The site on this target, a cupin domain-containing protein from Phyllobacteriaceae, poses a mixed chemical problem. Its strands offer hydrophobic side chains, but much of the surface is loop, where exposed backbone and charged groups need polar partners to replace the water a binder displaces.

Target sequence: MPMILSRSDQKPSPGGTVLFEGGEHGAPVSLFLIDTAKGEGPGLHRHPYPEMWVIHEGAARFVVGDDEHIAGPGDLVLVEACIWHGFKSIGDVRLKATCIHSNGCVIQEFKANLQD

Starting binder, a 93-residue minibinder: SEEKEIIYKEVKELLESEEFQKKFEEMKTASNDEKTKLLSEMAQKILKEFGLNPADVDVNKLMKKLYKIVKDDENAEKHKEELIQFVIKNVLK

Predicted structure:
Amino acid sequence: MPMILSRSDQKPSPGGTVLFEGGEHGAPVSLFLIDTAKGEGPGLHRHPYPEMWVIHEGAARFVVGDDEHIAGPGDLVLVEACIWHGFKSIGDVRLKATCIHSNGCVIQEFKANLQD
Amino acid sequence: SEEKEIIYKEVKELLESEEFQKKFEEMKTASNDEKTKLLSEMAQKILKEFGLNPADVDVNKLMKKLYKIVKDDENAEKHKEELIQFVIKNVLK
């Protein structure tokens, strides 16, 4: 029998995003099912592995290294390992996307600007 | 509400825990890179304890609120209060 985690059995955060760490089930990937309100998103962070995105609805402004990029529905995004990056939901509707981490669990480091 | 009071107590206990007190003390003499790593660790611990997803939370704002507790020691209790309210707002979204 395949494992099926129905939508009703998923446990979204208060903000709506679901995290599935495949390593707990023998899979070498993890997923974020992104559901992010306009203006929200993490700041700069990085992972020791690449991540890939599929944008389903809304729009995201990505910061990757020193560059900014806007992605919309149907776009694929690849962020290389070890690169500081972040995103913000910028569309008039919620950002809905799948973010795929090439690791069985999430490893991340967040960056802060400590300047006034 | 009773939910807000429970969250308030739990965040306050975490901020005043031995682990967090040690990290706050370490930040006083740390380089900026080391401070950022300590703040990231503390922020991620808060997110995990309260079931928050970093994709939905302004983690940089959380890290800045943590940093203010150490940087502006004269007003540390005020900054703890502001951080607690930030967590409550995100948990009860």

All structures and binding changes here are computed predictions, and none has been checked by experiment.

In the starting model, the binder's helices 3 and 4 lie against the target's C-terminal stretch, from Gln108 onward, while the loop between them reaches target Pro14, Thr17 and Phe32. Every swap is made in the binder, on the current lead.

## Design 1: Asp56→Asn/Asn90→His

For Asp56→Asn/Asn90→His, predicted binding to the target is far lower. Asp56 hydrogen-bonds to target Ser13 and Thr17, whereas Asn90, in helix 5, only grazes target Pro14. The variant yields no reliable bound model. Losing a charged hydrogen-bond acceptor is a plausible cause, though the swaps cannot be separated. The starting binder remains the lead.

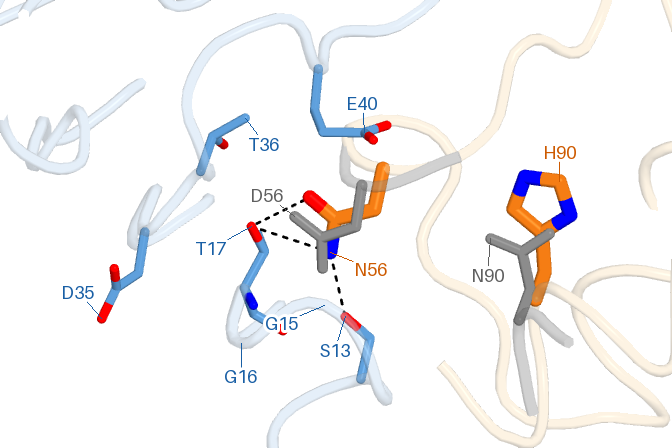
Asp56→Asn/Asn90→His near target Ser13, Thr17 and Glu40, with old side chains gray, new ones orange and target residues blue. In every panel, a dashed line is a polar contact in that particular model; only those that persist from model to model count as bonds in the text.

## Design 2: Lys64→Ser

Introduced into the current lead, Lys64→Ser impairs predicted binding. Lys64, in helix 4, merely brushes target Asn113, so its contacts do not explain why the variant cannot be placed with confidence. Serine's weaker preference for helices may contribute. Lysine stays.

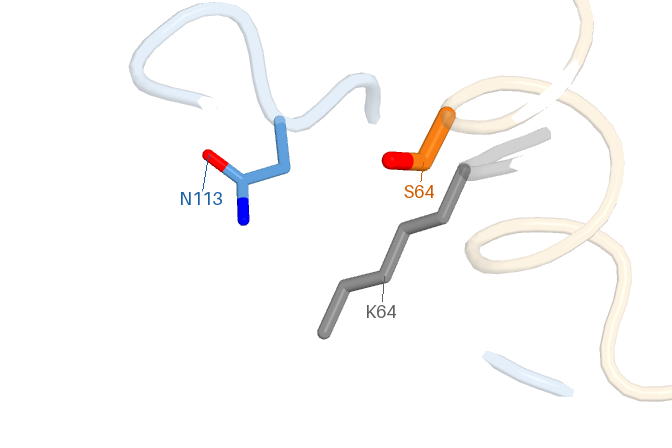
Lys64→Ser beside target Asn113.

## Design 3: Thr36→Gln/Ala55→Met

When Thr36→Gln/Ala55→Met is introduced, the modelled complex is tighter. In helix 3, Thr36 rests against target Lys111 and Ala112; the longer glutamine hydrogen-bonds to the Ala112 backbone and reaches target Leu114. In the loop, Ala55 hardly meets the target, whereas methionine nestles against its Phe32, Ile34, Pro42 and His45.

Satisfying a backbone group and filling a hydrophobic hollow could each help, so the credit belongs to the pair. This design becomes the lead.

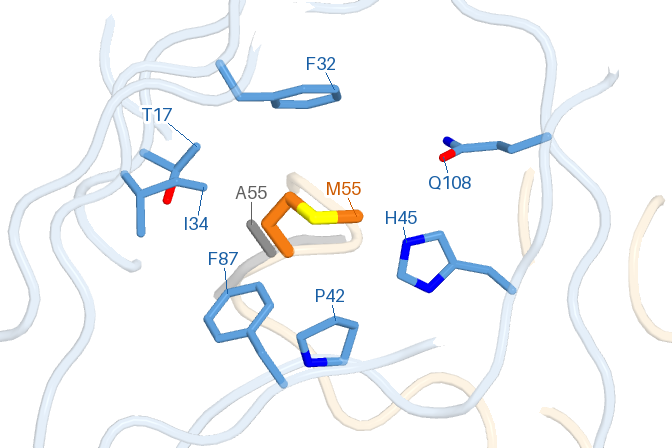
Ala55→Met among target Phe32, Ile34, Pro42, His45 and Phe87.

## Design 4: Met63→Tyr

For the binder carrying Met63→Tyr, predicted association is strongly disfavored relative to the current lead. Met63, in helix 4, lies against target Phe110, Lys111 and Ala112, and with tyrosine no dependable pose emerges. A rigid ring probably cannot fit where a flexible chain does. Methionine is kept.

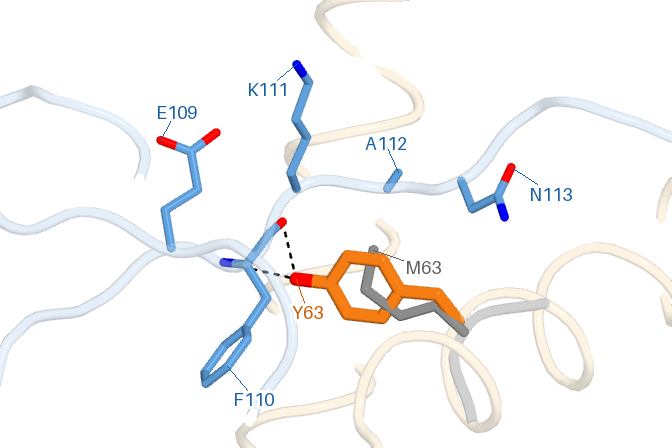
Met63→Tyr beside target Phe110, Lys111 and Ala112.

## Design 5: Gln36→Tyr/Asp56→Thr

The thing to know about Gln36→Tyr/Asp56→Thr is that it greatly weakens the predicted interaction. Gln36 bonds to the backbone of target Ala112, and Asp56 to target Ser13, Gly16 and Thr17. No trustworthy arrangement is found for the variant. A bulky ring or a neutral, branched side chain could each upset such bonds, and neither swap is kept.

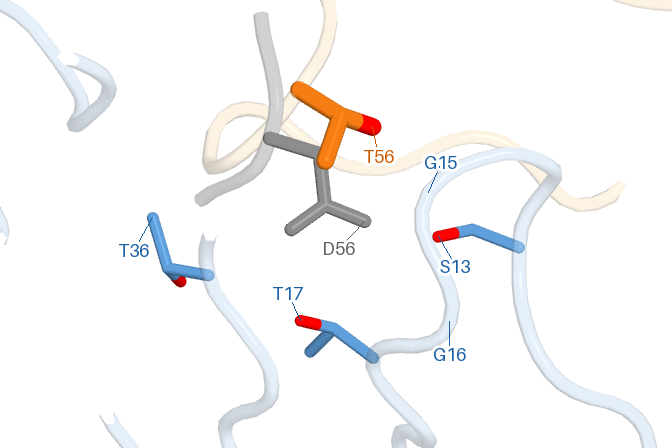
Asp56→Thr near target Ser13, Gly16 and Thr17.

## Design 6: Gly51→Asn

Gly51→Asn is computed to be about equivalent to the current lead. Either residue at this loop position only skims target Ser13 and Pro14, so the added amide appears to find no partner. The lead is unchanged.

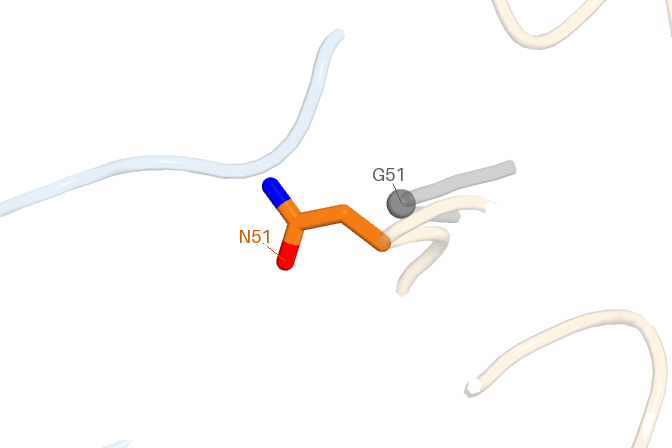
Gly51→Asn, with no target residue close enough to be drawn.

## Design 7: Leu52→Ile/Asp58→Asn

For Leu52→Ile/Asp58→Asn, predicted binding holds roughly steady. Isoleucine gives up leucine's packing on target Pro14, and asparagine loses aspartate's faint touch on target Gly41. These loop contacts seem dispensable, although shifts along helix 3 could compensate. The lead stands.

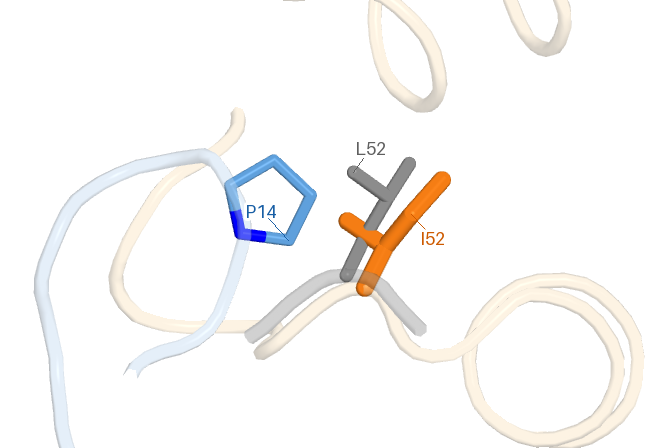
Leu52→Ile beside target Pro14.

## Design 8: Asp56→Phe/Asp58→Glu

Placed in the current lead, Asp56→Phe/Asp58→Glu severely impairs predicted binding. Phenylalanine leans on target Gly15 and Glu40 but forms none of aspartate's hydrogen bonds, and Glu58 makes no lasting contact. The binder's Leu52 and Asn53 also lose their packing. Since position 58 was peripheral already, losing Asp56 is the likelier cause. Both swaps are dropped.

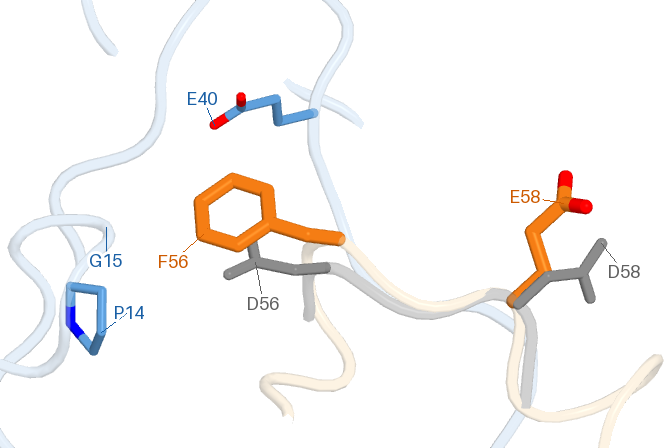
Asp56→Phe/Asp58→Glu near target Pro14, Gly15 and Glu40, with the old binder laid onto the new pose.

## Design 9: Lys93→Arg

With Lys93→Arg, the complex is predicted to be tighter. The terminal lysine touches target Pro14 and forms a salt bridge with target Glu40. Arginine keeps both and adds packing on target Gly15, probably because its broad, flat guanidinium group covers more of the loop while retaining the charge. This design takes over as the lead.

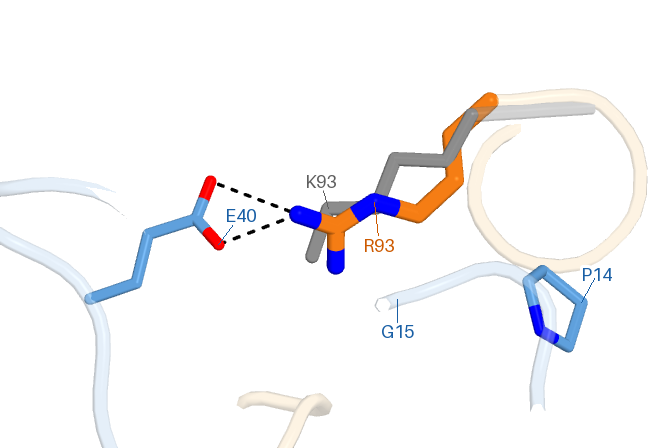
Lys93→Arg beside target Pro14, Gly15 and Glu40.

## Design 10: Gln36→Leu/Lys37→Ser

For the binder carrying Gln36→Leu/Lys37→Ser, modelled association is disfavored. Leucine packs against target Ala112 and Leu114 but cannot hydrogen-bond to the Ala112 backbone. Neither residue at position 37 holds a target contact, which points toward the lost bond, though serine might also loosen helix 3. The lead is retained.

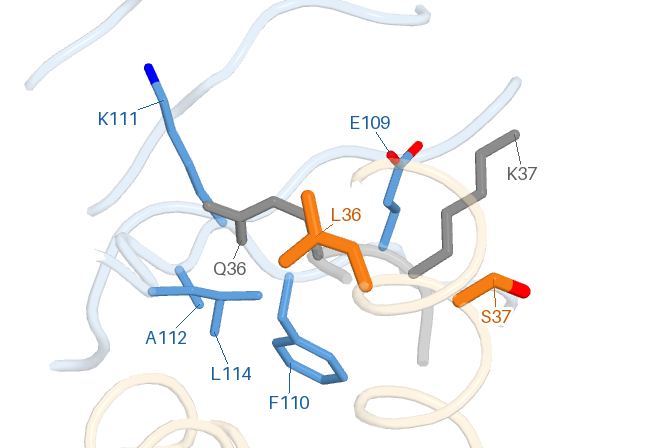
Gln36→Leu/Lys37→Ser near target Lys111, Ala112 and Leu114.

## Design 11: Met55→Leu/Arg93→Asn

Met55→Leu/Arg93→Asn greatly weakens the predicted interaction. Leucine still meets target Phe32 and Pro42 but misses Ile34 and His45, suggesting that reach matters as well as hydrophobicity. Asparagine bonds to the backbone of target Pro14 while forfeiting the salt bridge to Glu40. Either loss could be responsible, and neither swap goes forward.

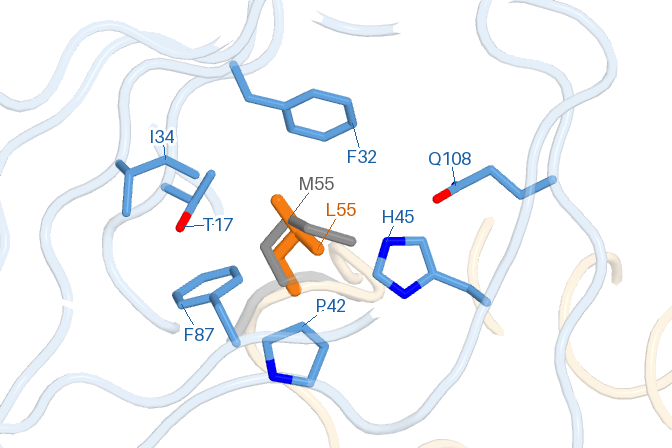
Met55→Leu among target Phe32, Ile34, Pro42 and His45.

## Design 12: Lys23→Leu/Gln44→Asn

Against the current lead, Lys23→Leu/Gln44→Asn is predicted to bind more strongly. Gln44, in helix 3, bonds to the backbone of target Gln108 and packs on Phe110. Asparagine does the same and also bonds to the Gln108 side chain, so the shorter amide seems better positioned. Position 23, in helix 2, has no steady target contact either way, but an indirect contribution remains possible. Both swaps enter the lead.

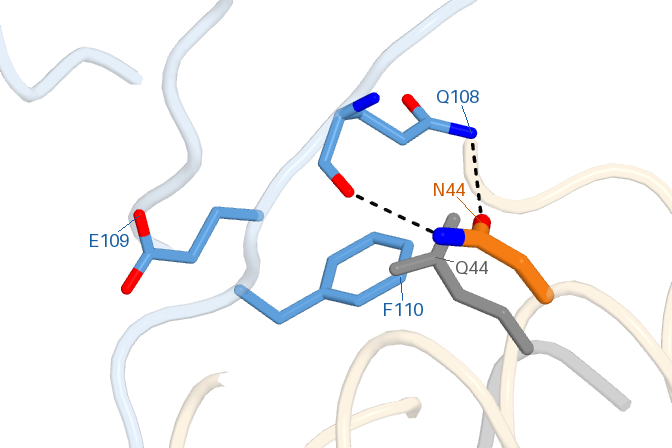
Gln44→Asn beside target Gln108 and Phe110.

## Design 13: Gln36→Val/Met55→Ala

For Gln36→Val/Met55→Ala, computed binding is lower. In the current lead, Gln36 bonds to target Glu109 and the Ala112 backbone and packs on Trp84; valine reaches only target Leu114. Alanine trades methionine's contacts with target Phe32, Ile34 and Phe87 for one with Gly41. Both side chains look too short for their sites, and the lead stays.

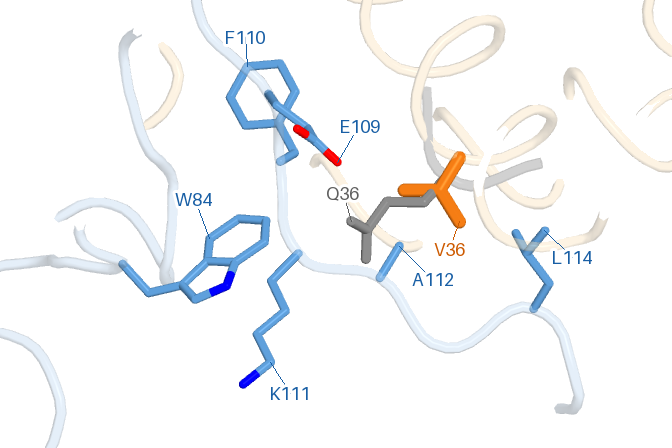
Gln36→Val near target Trp84, Glu109, Ala112 and Leu114.

## Design 14: Asn44→His/Lys71→Arg

Swapped into the current lead, Asn44→His/Lys71→Arg sharply reduces predicted binding. Histidine keeps the bond to the backbone of target Gln108 but loses the one to its side chain. In helix 4, arginine turns lysine's glancing contact with target Asp116 into a salt bridge. The contacts do not account for so large a drop, and the pair is discarded.

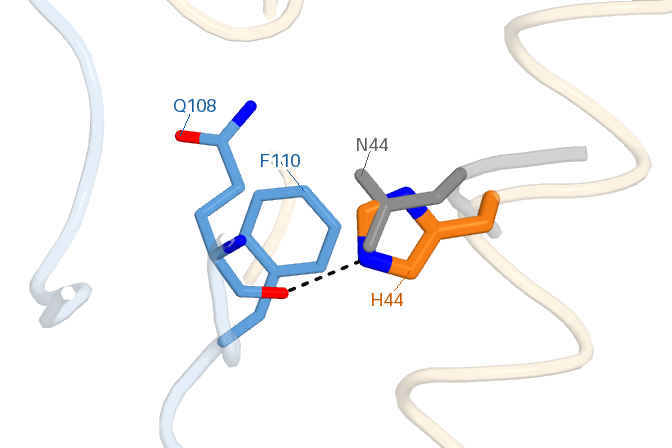
Asn44→His beside target Gln108 and Phe110.

## Design 15: Asn44→Thr/Asn60→Asp

When Asn44→Thr/Asn60→Asp is introduced, the modelled complex is weaker. Threonine loses the hydrogen bonds to target Gln108 and scarcely reaches Phe110. In helix 4, position 60 only brushes target Lys111 before and after, so its new charge gains no salt bridge. The lost bonds are the simplest explanation. The lead is unchanged.

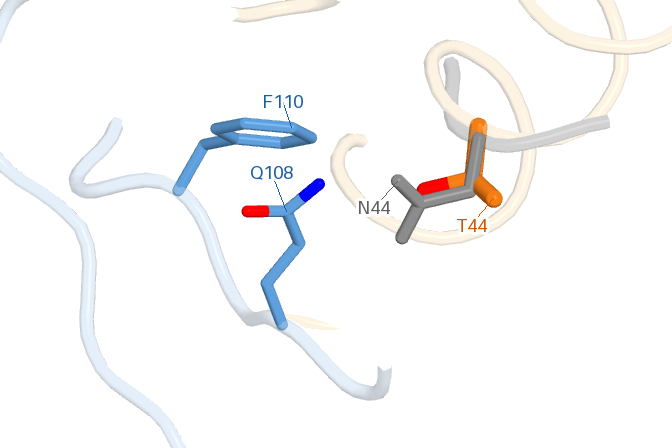
Asn44→Thr near target Gln108 and Phe110.

## Design 16: Leu39→Met/Val59→Met

For the binder carrying Leu39→Met/Val59→Met, predicted association is less favorable. Met39, in helix 3, packs on target Leu114, which leucine only grazed. Met59, in helix 4, meets target Phe110 as valine did. However, the binder's Pro54 loses target Gln108 and its Met63 loses target Ala112, suggesting that the longer chains displace their neighbors. Neither swap is kept.

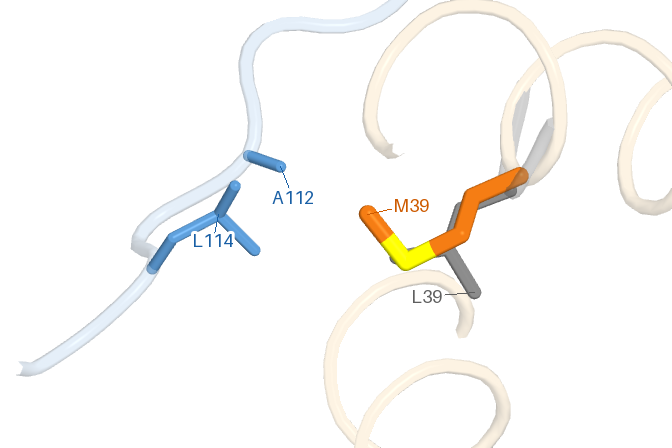
Leu39→Met near target Ala112 and Leu114.

## What this target wants

The best binder is design 12, which carries Lys23→Leu/Thr36→Gln/Gln44→Asn/Ala55→Met/Lys93→Arg. It is predicted to bind far better than the start, with a confidently modelled interface.

Final sequence: SEEKEIIYKEVKELLESEEFQKLFEEMKTASNDEKQKLLSEMANKILKEFGLNPMDVDVNKLMKKLYKIVKDDENAEKHKEELIQFVIKNVLR

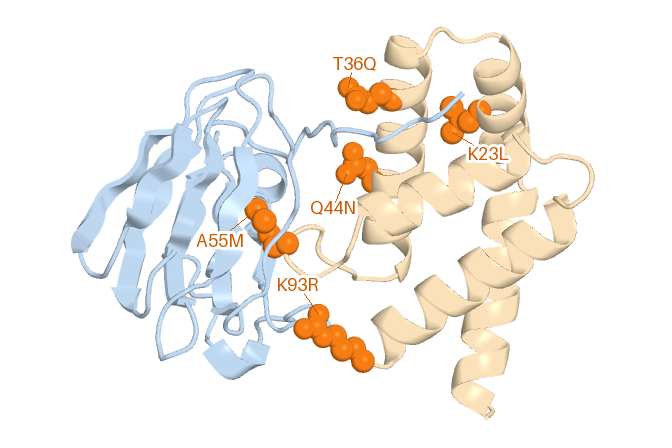
The final complex, with the target pale blue, the binder pale orange and side chains that differ from the start as orange spheres.

The predictions favor well-placed polar groups along the target's loops: binder Asp56 for target Ser13 and Thr17, Gln36 for the Ala112 backbone, Asn44 for Gln108, and Arg93 for Glu40. They also favor flexible hydrophobic chains, with binder Met55 against target Phe32, Ile34 and Phe87, and Met63 beside Val59 on target Phe110. Most of these preferences rest on paired swaps; those for Met63 and Arg93 have single swaps behind them.

Binder positions 51, 52 and 58 appear more tolerant. The models argue against replacing Asp56, removing the amides at 36 and 44, shortening Met55, or introducing tyrosine at 63, serine at 64 or methionines at both 39 and 59. A new contact is no guarantee of better predicted binding, especially when existing hydrogen bonds or packing are lost along the way.